# Designing a minibinder for a rhodanese domain

The target is the rhodanese domain of tRNA sulfurtransferase from Pseudomonas putida.

Target sequence: ALPGQIVIDIRHPDAQEDEPLVLEGIEVQAMPFYAINSKFKHLDPTRQYLLYCDKGVMSRLHAHHLLSEGHANVRVYRP

Starting binder sequence: SKPLTKRDIARIRAFALQQHQIAWRDILDHVGDPRNGTPAQRELKAEVGAAYAKDARAMLHDFPFSKRDKAFLFDMFMRIVLSP

Predicted structure:
């Protein structure tokens, strides 16, 4: 992740609590997979968002979906 | 535990249908169509299924419904998400 980018942790809150994602110098926002499709449009469209999950499967699915809906500012986070 | 209502079922079903569209688009875009699986298609479907099973169990665990009703919702969700 680059400075100015925001990582969105789409894991269930229990996973966030059990294994917090902390990235030095990078903002991490929690937005579980069941909330992201409805809430992504309310985010700042000038910022770049990187979706995170444990194995990259759910983050890939939801980033791909958001791109197909016309959002250009979303990618998969690769630790 | 809270009784499972028709409204609750409809909400979970609607969410599952949305997730089905997301998952199936990914499968078709990455490994193409035909529906009868090449090894790559079967592998991708298994990965998607495992991810959804994990996340759906976690999501449903938080709900105030009985264990039996959560099992019903899980089965319904997974059947909808993974159906062709």
């Amino acid at each position: 992740a680059l400075p100015g980018q925001i990582v969105i942790d789409i894991r269930h809150p229990d996973a966030q609590e059990d294994e917090p994602l902390v990235l030095e110098g990078i903002e991490v926002q929690a937005m579980p997979f069941y909330a992201i499709n409805s809430k992504f449009k309310h985010l700042d469209p000038t910022r770049q968002y990187l979706l995170y999950c444990d194995k990259g499967v759910m983050s890939r699915l939801h980033a791909h979906h958001l791109l197909s809906e016309g959002h250009a500012n979303v990618r998969v986070y690769r630790p | 535990s809270k009784p499972l209502t028709k409204r609750d079922i409809a909400r979970i079903r609607a969410f599952a249908l949305q997730q089905h569209q997301i998952a199936w688009r990914d499968i078709l875009d990455h490994v193409g169509d035909p529906r009868n699986g090449t090894p790559a298609q079967r592998e991708l479907k298994a990965e998607v299924g495992a991810a959804y099973a994990k996340d759906a169990r976690a999501m449903l665990h938080d709900f105030p419904f009985s264990k039996r009703d959560k099992a019903f919702l899980f089965d319904m969700f997974m059947r909808i998400v993974l159906s062709p």

Every structure and every change in binding described here comes from computation, not measurement.

## Helix 1 beside the target's Arg60 and His64

Trial 1. Is the D26F variant predicted to bind the target more strongly than the starting design?

Prediction: Yes, it appears to bind far more strongly. In binder helix 1, Asp26 forms a salt bridge with target Arg60 and touches Leu61. Phe26 gives up the charge pairing and lies against target Arg60, Leu61 and His64, probably burying more nonpolar surface. Binder His30 also meets target His64, while binder Arg25 leaves it and binder Gln19 loses its hydrogen bond to target His62. This variant becomes the baseline, the design that subsequent trials modify and are compared with.

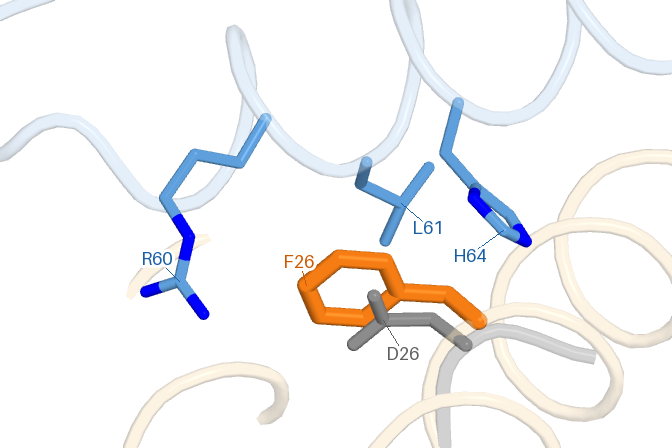
D26F beside target Arg60, Leu61 and His64, with the old side chain gray, the new one orange and target residues blue. Each close-up shows one of several predicted models, with close polar atoms joined by dashes; the discussion ignores those that don't recur across predictions.

Trial 2. Is predicted binding gained or reduced with H30E and P84N?

Prediction: Gained. Binder position 30 trades its contact with target His64 for a salt bridge to Arg60, while binder loop position 84 has no lasting target contact in either form. The charge pair is a tempting explanation, but neither substitution is tested alone. Both enter the baseline.

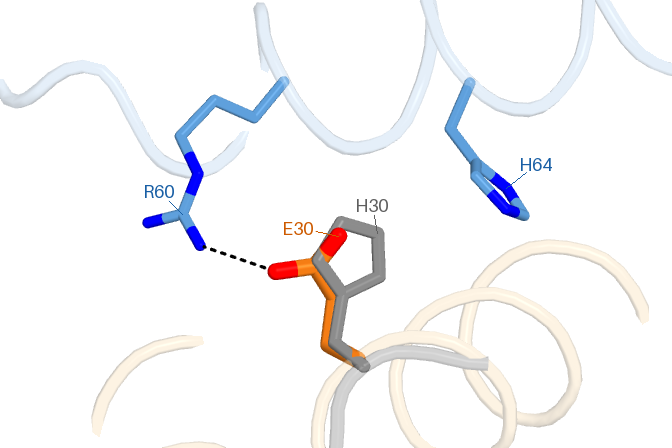
H30E with target Arg60 and His64.

Trial 3. Is modelled binding better after F26L, or not?

Prediction: Not. It's worse. Binder Leu26 still meets target Leu61 and His64 but no longer reaches Arg60. Hydrophobicity alone seems insufficient here, and the broad aromatic ring probably covers the patch better. The baseline keeps Phe26.

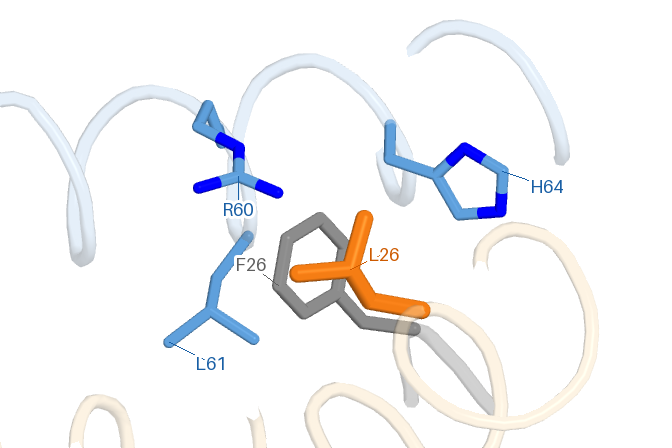
F26L with target Arg60, Leu61 and His64.

## Helix 2 facing the target's His12 and Phe33

Trial 4. Is the variant with D55V and A58Y predicted to bind more strongly?

Prediction: No, it appears comparable. In binder helix 2, Val55 touches target Phe33 as aspartate does. Binder Tyr58 spreads across target His12, Asp14 and Ala15 but loses the backbone hydrogen bond to His12, and binder Met59 shifts from target Tyr34 to Phe33. Gains and losses may cancel. Neither substitution is kept.

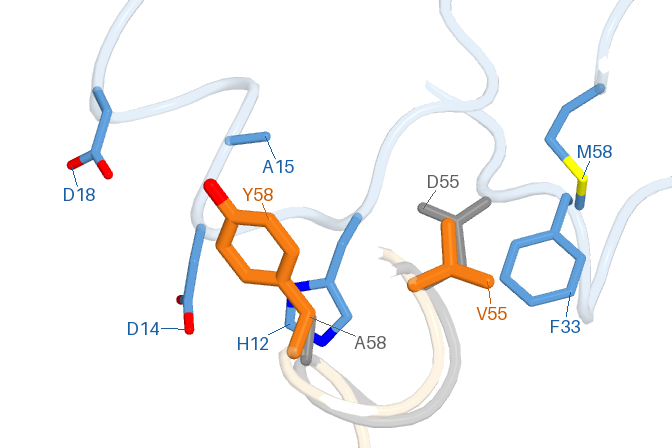
A58Y and D55V with target His12, Asp14, Ala15 and Phe33.

Trial 5. Is computed binding gained or reduced with D55Q and A58L?

Prediction: Neither; it's about the same. Binder Gln55 reaches target Met58 as well as Phe33, and binder Leu58 preserves both the packing and the backbone hydrogen bond with target His12. Helix 1 adds contacts with target Phe33 and His62, yet more contact brings no evident benefit. The baseline stands.

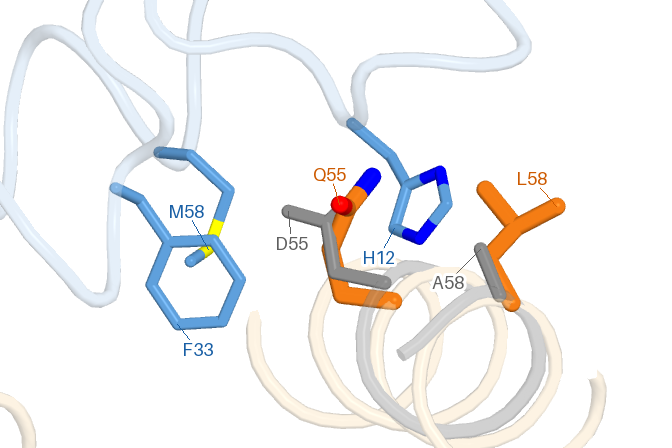
D55Q and A58L with target His12, Phe33 and Met58.

## The surface around the target's Met58 and Leu61

Trial 6. Is predicted binding better after I22T and Y52L, or not?

Prediction: Not. It's far worse. Binder Thr22 retains isoleucine's contacts with target Leu61 and His65, but is smaller and more polar. Binder Tyr52 spans target Met58 and Leu61, whereas Leu52 reaches only Met58. Either substitution could leave Leu61 less well covered, and both are dropped.

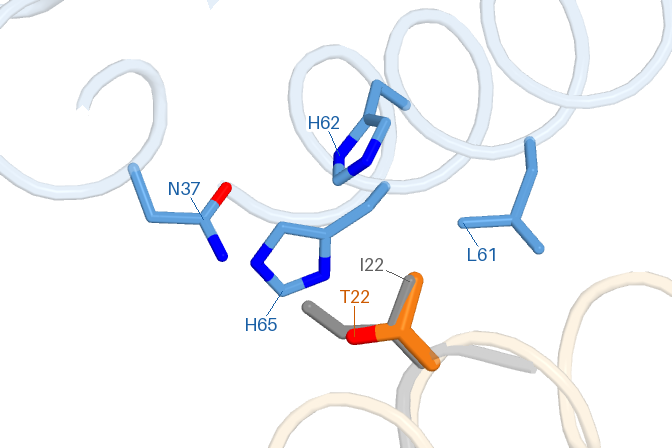
I22T with target Leu61, His62 and His65.

Trial 7. Is the variant with F26L and M59Y expected to bind more strongly?

Prediction: No, it appears to bind more weakly. Binder Leu26 again loses touch with target Arg60. Binder Tyr59 contacts target Phe33 in addition to methionine's partner, Tyr34, but this aromatic packing apparently fails to make up for F26L. The baseline is unchanged.

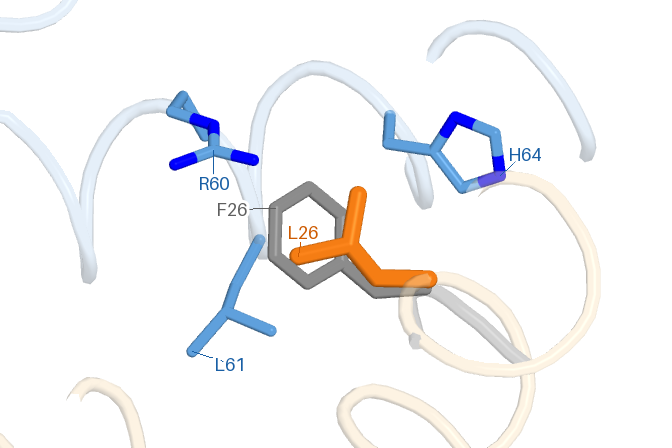
F26L beside target Arg60, Leu61 and His64.

Trial 8. Is modelled binding gained or reduced with V48M and Y52V?

Prediction: Greatly reduced. Binder Met48 settles against target Leu61, which Val48 only grazes. However, binder Val52 keeps target Met58 while losing Leu61, and binder Ala51 loses target Val57. Both trials that shrink Tyr52 fare badly, suggesting that its ring matters, although each includes another substitution. Neither change is retained.

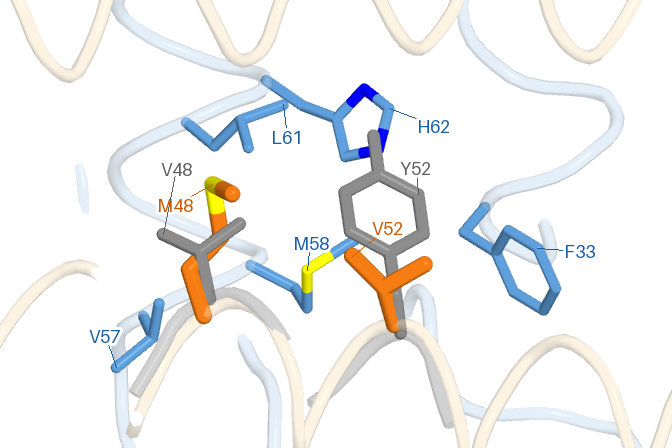
Y52V and V48M with target Val57, Met58 and Leu61.

## Along both binder helices

Trial 9. Is computed binding better after F15R and E47D, or not?

Prediction: Not. It's worse. Binder Phe15, in helix 1, rests on target Phe33 and Tyr34, while Arg15 keeps only Tyr34. The backbone hydrogen bond between binder Ala58 and target His12 also disappears. Binder position 47 hardly reaches target Val57 either way, so lost aromatic packing seems the likelier cause. Both substitutions are set aside.

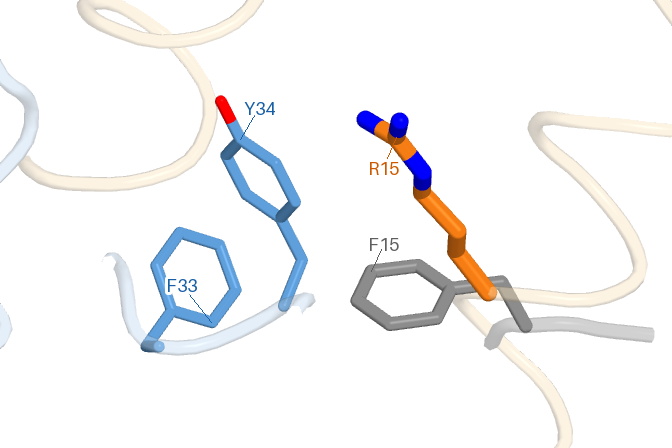
F15R with target Phe33 and Tyr34.

Trial 10. Is the A51R variant predicted to bind more strongly?

Prediction: No, it appears comparable. Binder Arg51 keeps alanine's contacts with target Val57 and Met58 and adds Lys55. There seems to be room for a long side chain, though placing it near another positive charge may offset the added packing. The baseline keeps Ala51.

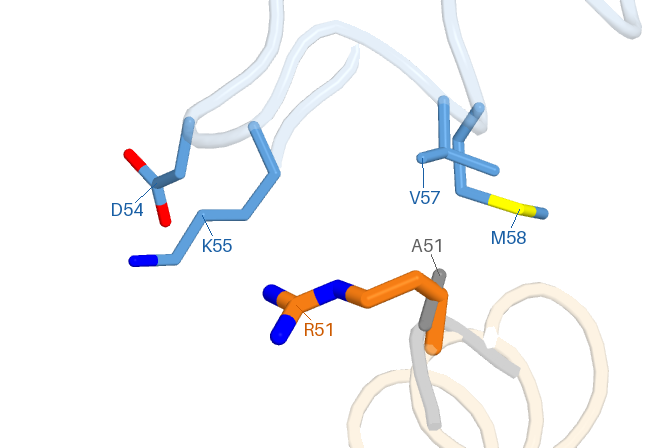
A51R with target Asp54, Lys55, Val57 and Met58.

Trial 11. Is predicted binding gained or reduced with Q18S and D29L?

Prediction: Reduced. Binder Asp29 lies against target His64 and hydrogen-bonds to it, whereas leucine's side chain cannot make that bond and scarcely meets the ring. Binder Ser18 also loses glutamine's faint contact with target Asn37. The missing hydrogen bond plausibly matters more. Neither substitution is kept.

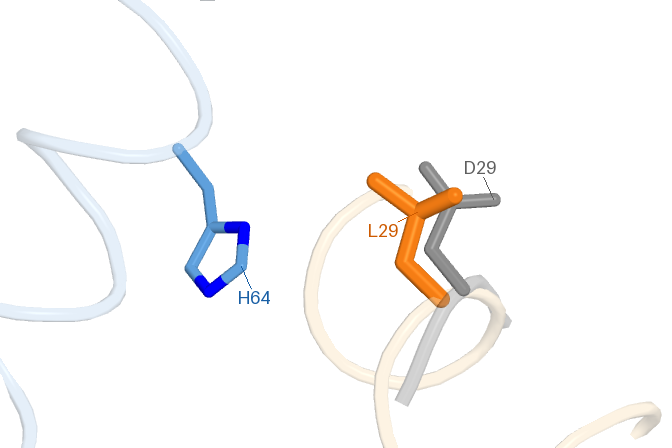
D29L with target His64.

Trial 12. Is modelled binding better after F26Q and D55F, or not?

Prediction: Not. It's far worse. In the baseline, binder Phe26 covers target Arg60, Leu61 and His64, and binder Asp55 touches target Phe33. The variant cannot be placed reliably on the target, so its contacts offer no explanation. Replacing the Phe26 ring with a polar amide is a reasonable suspect, but D55F may contribute. Both are discarded.

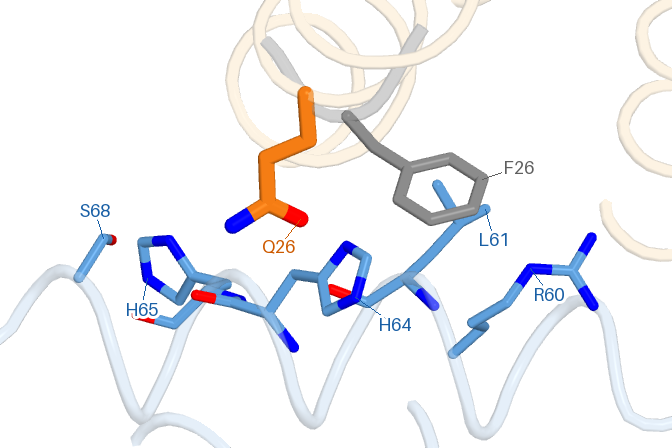
F26Q with target Arg60, Leu61, His64 and His65.

Trial 13. Is the variant with F26L and E47I expected to bind more strongly?

Prediction: No, it appears to bind far more weakly. Binder Leu26 again misses target Arg60, while binder Ile47 turns a marginal contact with target Val57 into steady packing. The contacts do not explain why the drop exceeds that of F26L alone. The baseline stands.

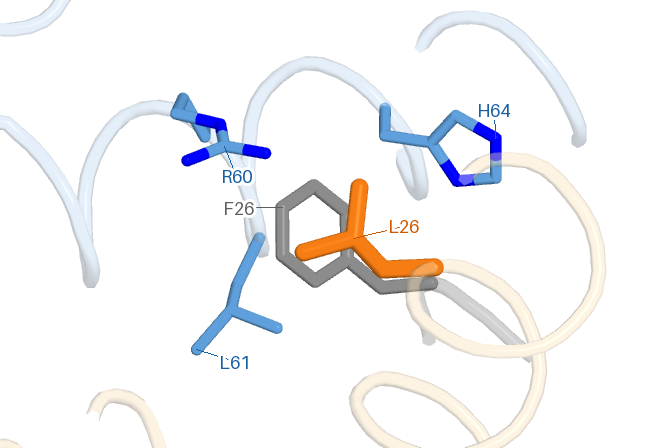
F26L against target Arg60, Leu61 and His64.

## The target's loops and nearby helix

Trial 14. Is computed binding gained or reduced with A58L and H61G?

Prediction: Gained. Binder Leu58 keeps alanine's packing and backbone hydrogen bond with target His12, and binder position 61 has no stable target contact before or after. Binder Gln19 and Ile22 pick up target Phe33 and His62, respectively. Leucine may cover His12 better, but it brings no gain alongside D55Q in trial 5, so the cause remains uncertain. Both substitutions join the baseline.

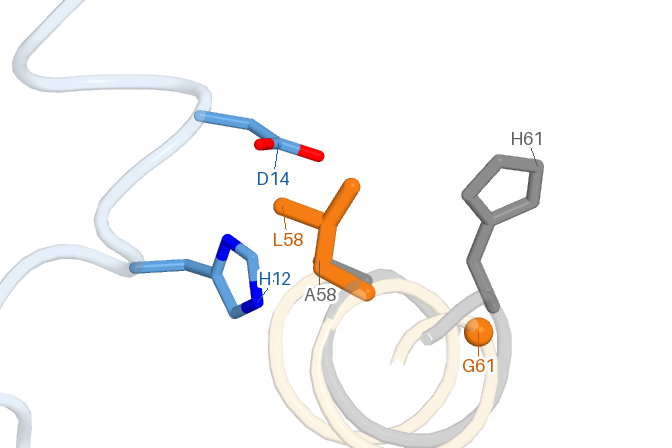
A58L and H61G with target His12 and Asp14.

Trial 15. Is predicted binding better after V48E and A51D, or not?

Prediction: Not. It's worse. Binder Val48 rests on target Leu61 in this baseline, whereas Glu48 meets target Val57 instead. Binder Asp51 stops packing against Val57 but hydrogen-bonds to the target backbone from Lys55 through Met58. Binder Glu30 loses its salt bridge. Stripping water from the new carboxylates may cost more than the hydrogen bonds repay. The pair is dropped.

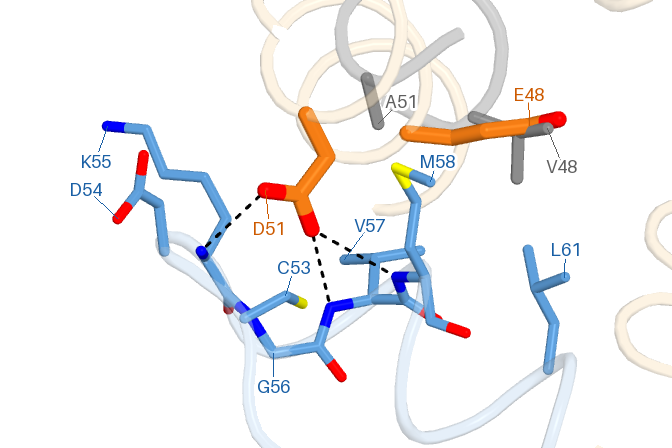
A51D and V48E with target Lys55, Gly56, Val57, Met58 and Leu61.

Trial 16. Is the variant with F15D and M59V predicted to bind more strongly?

Prediction: No, it appears to bind more weakly. Binder Asp15 loses phenylalanine's hold on target Phe33 and Tyr34. Binder Val59 touches both rings, where methionine touches only Tyr34, but apparently cannot compensate. The backbone hydrogen bond between binder Leu58 and target His12 is also lost. The baseline is unchanged.

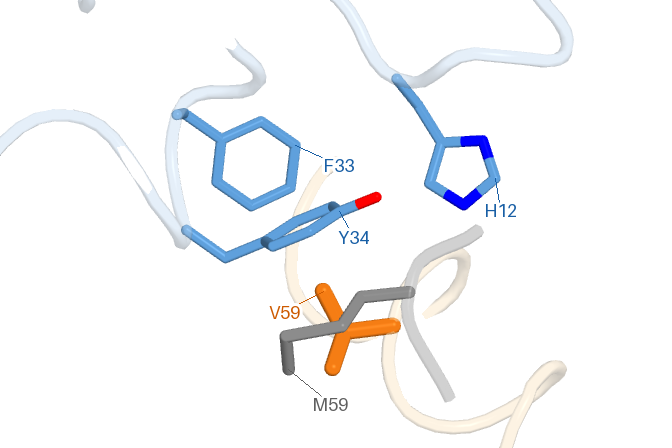
M59V with target His12, Phe33 and Tyr34.

Trial 17. Is modelled binding gained or reduced with F15L and D62Q?

Prediction: Reduced. Binder Gln62 preserves the hydrogen bond to target His12 and removes a negative charge near target Asp14, which looks helpful in principle. Binder Leu15, however, keeps target Tyr34 and loses Phe33. Every replacement of Phe15 shares that loss, making it a likely cause, although none is tested alone. Neither substitution is retained.

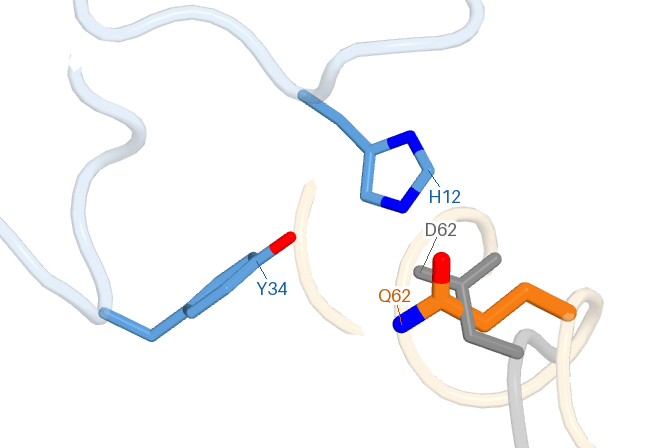
D62Q with target His12 and Tyr34.

## Around the target's Arg60 and Leu61

Trial 18. Is computed binding better after E30K, or not?

Prediction: Not better; essentially unchanged. Binder Lys30 gives up the salt bridge to target Arg60 and only brushes His64. Tolerance of a charge reversal suggests that the bridge contributes little, which weakens it as the explanation for trial 2. The baseline keeps Glu30.

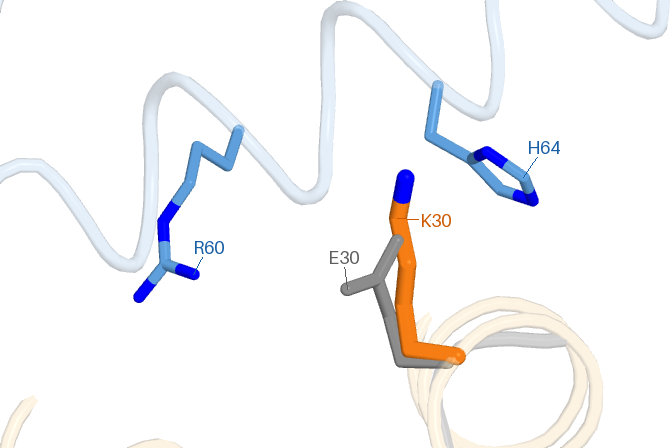
E30K with target Arg60 and His64.

Trial 19. Is the variant with V48F and L58A expected to bind more strongly?

Prediction: No, it appears to bind far more weakly. Binder Phe48 touches target Val57 as well as Leu61, and binder Ala58 keeps leucine's contacts with target His12. Target Arg60 switches its salt bridge from binder Glu30 to Glu47, and binder Ile22 loses target His62. The bulky ring may disturb the fit, or the loss of leucine may matter. Both substitutions are dropped.

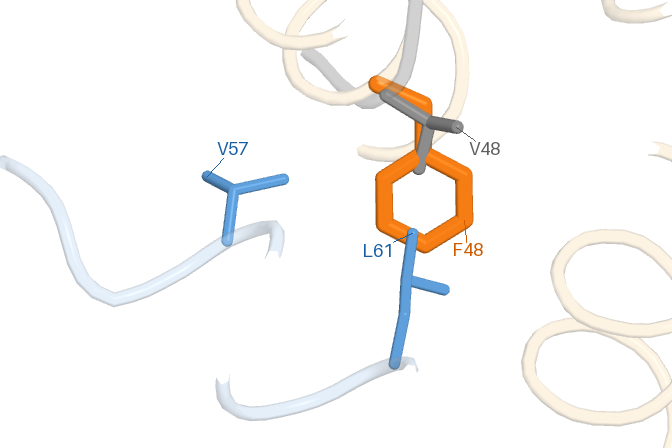
V48F with target Val57 and Leu61.

## The whole interface

The best design overall comes from trial 14. It carries D26F, H30E, A58L, H61G and P84N, and is predicted to bind far better than the start, with a confidently modelled interface.

Final binder sequence: SKPLTKRDIARIRAFALQQHQIAWRFILDEVGDPRNGTPAQRELKAEVGAAYAKDARLMLGDFPFSKRDKAFLFDMFMRIVLSN

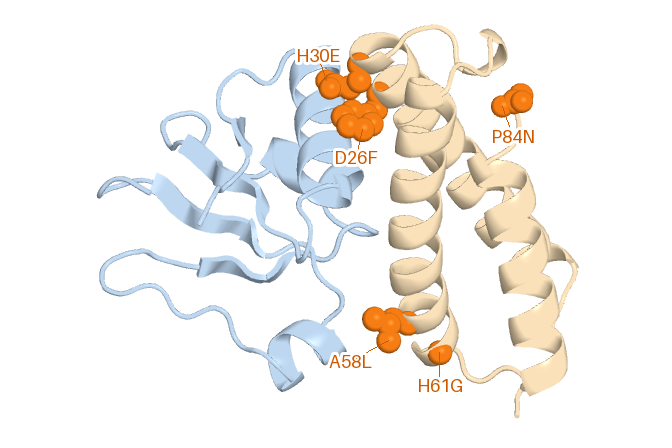
The final complex, with the target pale blue, the binder pale orange and side chains that differ from the start as orange spheres.

The predictions favor broad nonpolar coverage around target Leu61. The clearest preference is for an aromatic ring at binder position 26, where phenylalanine outperforms both aspartate and leucine. Paired substitutions suggest keeping binder Tyr52 across target Met58 and Leu61, hydrophobic binder Ile22 against target Leu61 and His65, and binder Phe15 on target Phe33 and Tyr34.

Around this core, the predictions lean toward a hydrogen-bonding partner for target His64, such as binder Asp29, a compact nonpolar residue at binder position 48, and binder Leu58 together with Gly61. Binder positions 30 and 51 allow some freedom, accepting lysine and arginine, respectively. The predictions disfavor replacing the interface aromatics, making binder positions 48 and 51 both acidic, and combining a bulky residue at 48 with alanine at 58. Extra contacts elsewhere do not appear to make up for lost aromatic packing.